Mutational analysis of a minibinder against a response regulator

The target is a response regulator from an Omnitrophica bacterium.

Target sequence: MAETRKRETLLKKILLVEDEQDIANVLAVRLEVNGYEVILAKDGEEALQKVKKEKPDLVILDLMLPKINGFEVCRMLKFDGAFKNLPIIVLSALHQQQDREKIQQYGADAYFIKPFDLNLLLVKIKALIG

Starting binder sequence: SKEKSLLKIFRALIRKVKNGEGPLSPREQFLLKQLPEYAKILFESGLAKETKTNREFVEAYKDFQ

All structures and changes in binding come from computational modelling of the interface, and none is measured.

The I9E mutant of the binder is predicted to be strongly affinity-reducing. I9, in helix 1, rests against target D22, whereas the mutant cannot be placed reliably on the target. Glutamate would bring a negative charge next to that aspartate, so repulsion is a likely cause. The starting design remains the current lead.

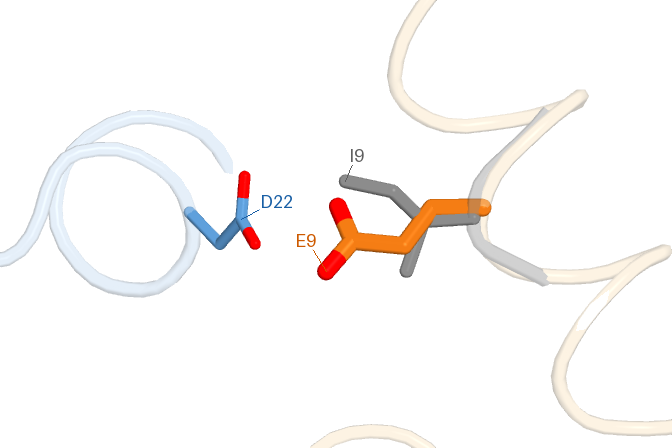
I9E overlaid on the earlier design's pose beside target D22, with the old side chain in gray, the new one in orange and the target residue in blue. Throughout, dashed lines are the polar contacts of just the one model drawn; the description keeps to bonds found in a majority of the models.

After K2L+R27S, the predicted affinity is lower. Binder K2 lies against target N25, A28 and V29 and forms a salt bridge with E32, while binder R27, in helix 2, pairs with target D22 and touches I23. The mutant's pose is uncertain. Removing both positive charges plausibly costs both salt bridges, although this comparison cannot separate the two mutations. Neither is kept.

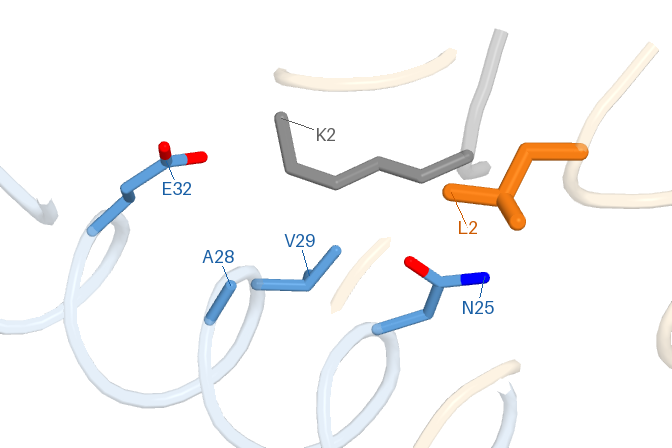
K2L with target N25, A28, V29 and E32.

For this binder, E3D is expected to hinder binding. E3, in helix 1, sits near the like-charged target E32, and aspartate retains that charge on a shorter side chain. With no dependable pose for the mutant, contacts cannot explain the loss, though aspartate's weaker preference for helices may contribute. E3 stays.

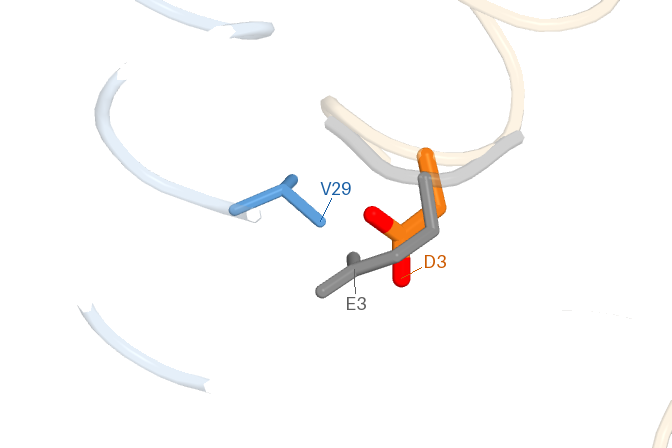
E3D with target V29.

In the modelled complex, I9V is an affinity-enhancing mutation. Valine is one carbon smaller than isoleucine and only grazes target D22. Together with I9E, this suggests that the position suits a compact, uncharged side chain that does not crowd the aspartate. The mutant becomes the current lead.

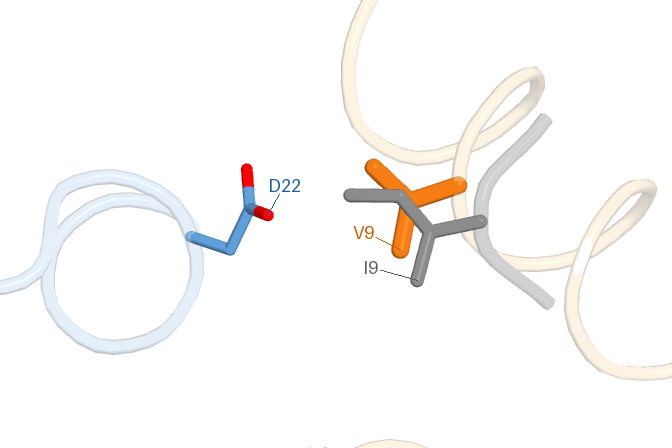
I9V with target D22.

After Q34N, the computed affinity is much higher. Binder Q34, in helix 2, leans on target V26, whereas the shorter asparagine hydrogen-bonds to target R30 and meets L118. Nearby, binder F30 and L35 gain contact with target V26 and binder Y38 with target V33, while binder E37 loses its contact with R30. The shorter amide appears to find a polar partner while letting helix 2 settle against the target's valines. Q34N joins I9V in the current lead.

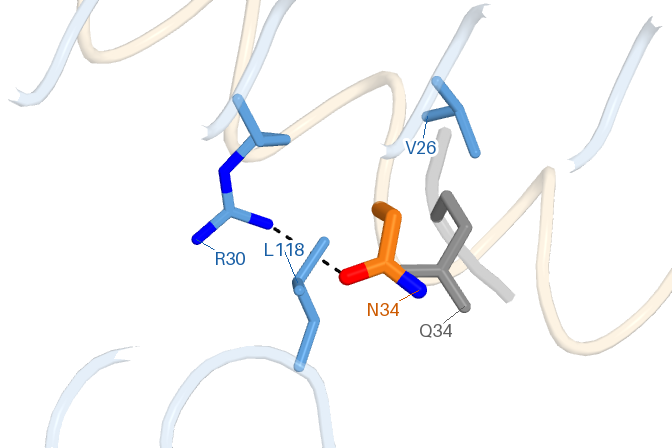
Q34N with target V26, R30 and L118.

L6A hinders predicted binding. Binder L6 reaches from helix 1 across target N25, V26 and V29, but alanine only brushes the two valines. The contacts of binder K2 with V29 and binder F30 with V26 also disappear, although binder Y38 now meets target R30. Leucine's bulk is probably needed to cover this hydrophobic patch, and L6 is retained.

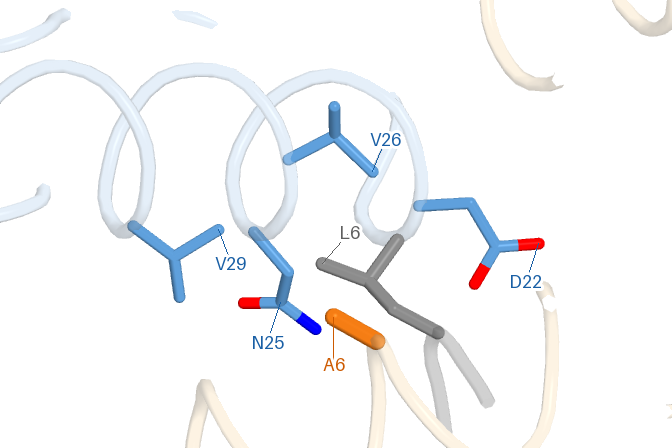
L6A with target D22, N25, V26 and V29.

The K8P mutation is modelled as strongly affinity-reducing. Neither residue contacts the target consistently, so the effect seems indirect. Binder K2 comes away from target N25, A28 and V29, while binder L6, Q29 and E37 pick up target D22, P115 and R30, respectively. Proline cannot donate a backbone hydrogen bond and probably distorts helix 1. The current lead is unchanged.

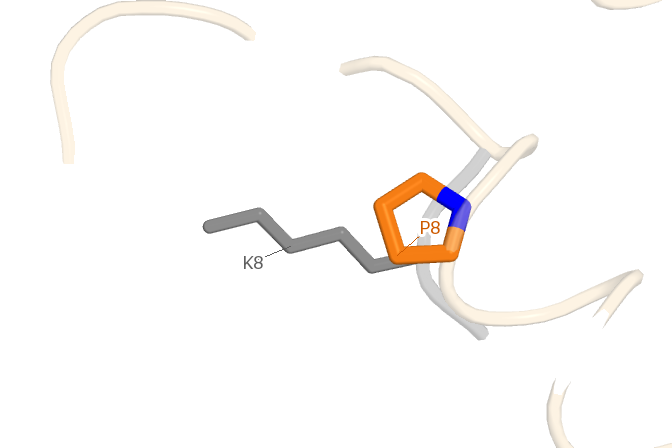
K8P with the old binder overlaid on the new pose and no target residue close enough to be drawn.

With K2H+L6G, the expected affinity is much lower. Histidine makes a hydrogen bond to target N25 in place of lysine's broader packing and salt bridge to E32. Glycine scarcely reaches N25 and gives up target V26 and V29. The binder shifts, bringing its Q29 and F30 onto target P115 and its K33 onto target F116, while its L31 leaves V26. The pair probably loosens the hold of helix 1, and it is discarded.

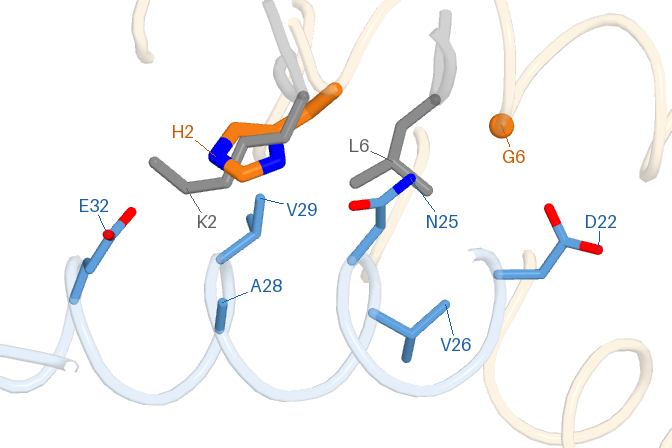
K2H+L6G with target D22, N25, V26, A28, V29 and E32.

K2L alone is predicted to hinder binding severely. Lysine's contacts with target N25, A28, V29 and E32 give way to an ill-defined pose. Leucine offers a hydrocarbon surface but no charged tip, which suggests that the salt bridge to E32 is an important anchor. The current lead keeps K2.

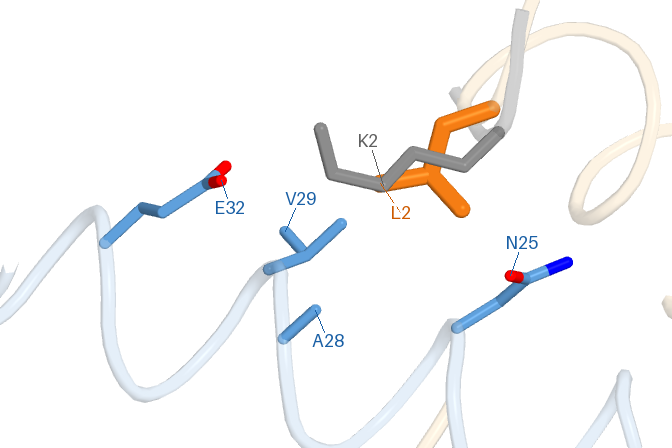
K2L with target N25, A28, V29 and E32.

The E28Q+P36L mutant is computed to be affinity-enhancing. Both binder positions lie in helix 2, and neither makes lasting contact with the target before or after. The only interface change is that binder F30 leaves target V26, so contacts do not explain the gain. Replacing a proline may steady the helix, and removing a negative charge may suit the target's acidic residues, but neither effect is isolated. Both mutations enter the current lead.

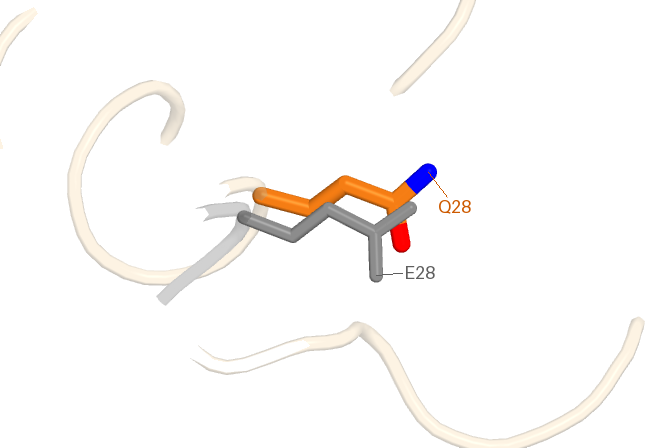
E28Q, with no target residue close enough to be drawn.

After E37S, the predicted affinity is about the same. In the current lead, E37 lies against target R30, which serine only just reaches. This contact seems to contribute little, despite the opposite charges of glutamate and arginine. The mutation is not carried forward.

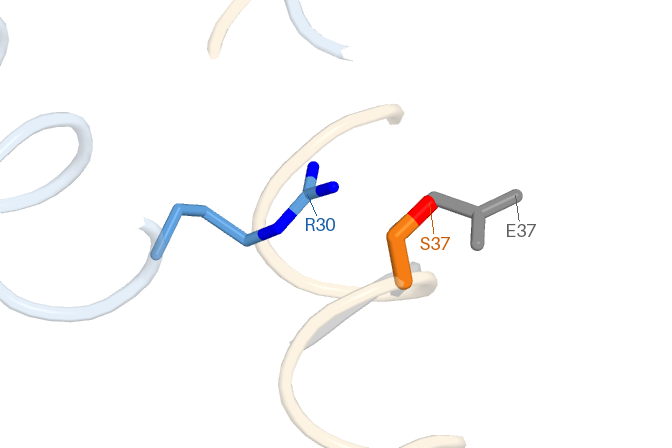
E37S with target R30.

For this binder, L31G greatly hinders modelled binding. L31 projects from helix 2 onto target D22, I23 and V26, and without it no trustworthy pose emerges. Glycine probably leaves a gap in the middle of the interface and may also make the helix more flexible. L31 stays.

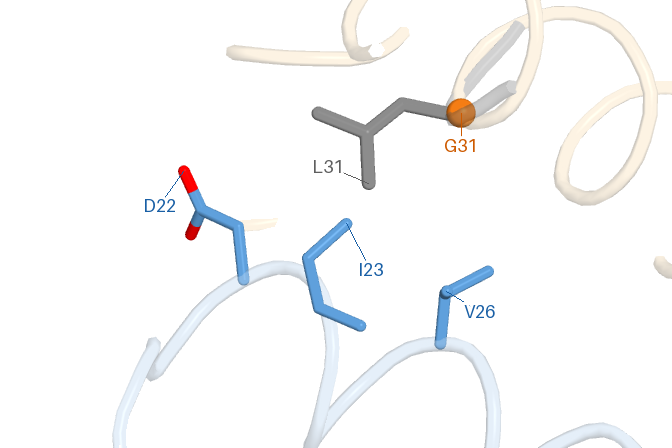
L31G overlaid on the earlier design's pose, with target D22, I23 and V26.

L31M is predicted to be affinity-neutral. Methionine meets target D22, I23 and V26, just as leucine does. The contrast with glycine suggests that this position needs hydrophobic bulk but tolerates some variation in shape. The current lead retains leucine.

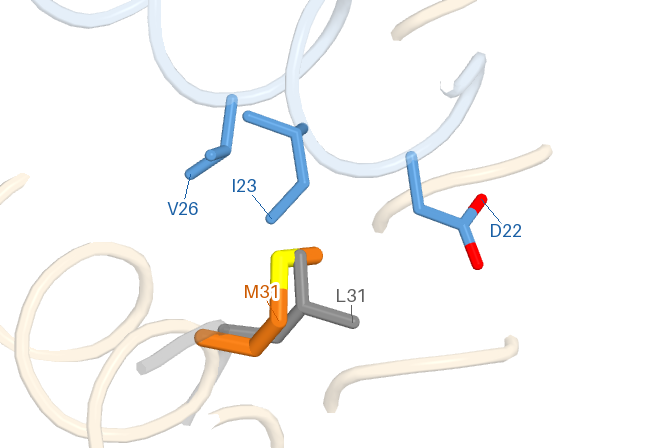
L31M with target D22, I23 and V26.

After K2Y+Y38T, the computed affinity is much lower. Binder Y2 still touches target N25 and V29, but loses A28 and replaces the salt bridge to E32 with a hydrogen bond. In helix 2, T38 keeps target V29 but no longer reaches V33. Binder E3 also leaves V29, while binder N34 gains target V26. Both the lost charge and the reduced hydrophobic cover may contribute, and neither mutation is kept.

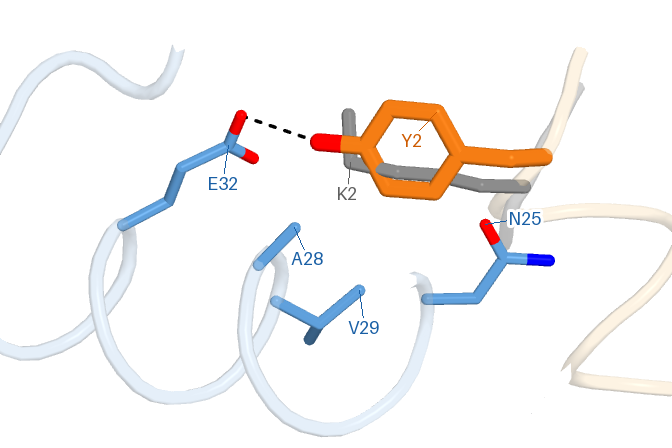
K2Y with target N25, A28, V29 and E32.

Y38Q+I41M is expected to hinder binding. Binder Y38 covers target V29 and V33, and binder I41 adds to the cover of V33, whereas their replacements only skim this surface. Target R30 also trades its hydrogen bond with binder N34 for a salt bridge with binder E37. Looser packing on the valines and the lost hydrogen bond plausibly outweigh the new ion pair, though each mutation's share is unknown. The current lead stands.

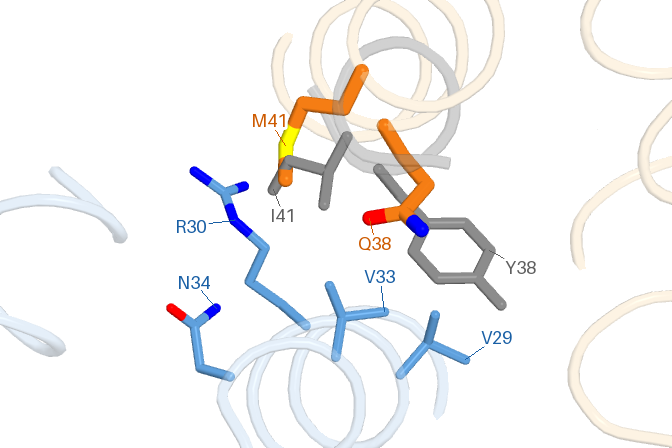
Y38Q+I41M with target V29, R30, V33 and N34.

In the predicted complex, E3N+F30N is strongly affinity-reducing. Binder E3 touches target V29 near E32, and binder F30 sits against target I23 and the loop residue F116. The mutant has no reliable placement. Swapping an aromatic ring for a small polar group at a hydrophobic site is a plausible cause, but E3N may also contribute, given the result for E3D. Both are discarded.

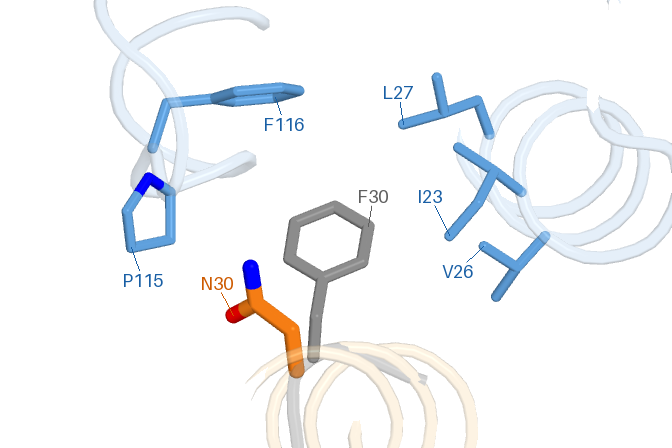
F30N overlaid on the earlier design's pose, with target I23, V26, L27, P115 and F116.

The best design overall is I9V+E28Q+Q34N+P36L, which has a confidently modelled interface and is predicted to bind far better than the starting binder.

Final binder sequence: SKEKSLLKVFRALIRKVKNGEGPLSPRQQFLLKNLLEYAKILFESGLAKETKTNREFVEAYKDFQ

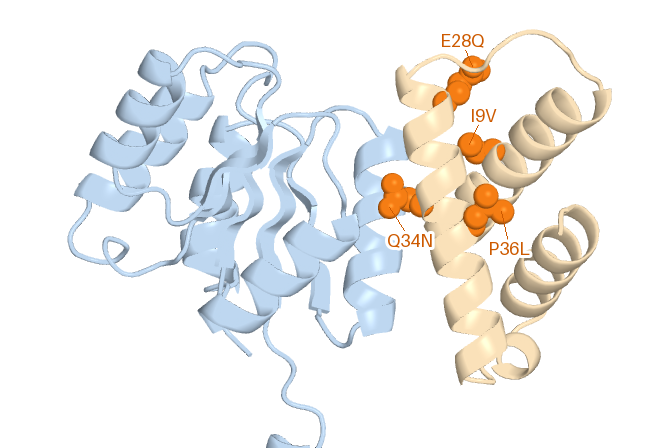
The whole final complex, with the target in pale blue, the binder in pale orange and the side chains that differ from the start as orange spheres.

The predictions favor a binder that covers the target's hydrophobic I23, V26, V29, V33 and F116 with substantial nonpolar side chains. Binder L6, F30, L31, L35, Y38 and I41 provide this cover, with methionine an acceptable alternative at position 31. The evidence for F30, Y38 and I41 comes from paired mutations, and that for L35 from contacts alone. Positive charges flank the patch, with binder K2 pairing with target E32 and binder R27 with target E20 and D22, although only K2 is tested on its own. At binder position 34, asparagine that hydrogen-bonds to target R30 is strongly preferred to glutamine, and at position 9 the compact, neutral valine is preferred. Away from the interface, Q28 and L36 are favored as a pair.

The predictions disfavor an acidic residue at binder position 9 beside target D22, loss of the lysine at position 2, small side chains at positions 6 and 31, and proline within helix 1 at position 8. They also argue against aspartate at position 3 and, less directly, against smaller polar replacements for the aromatic rings at positions 30 and 38.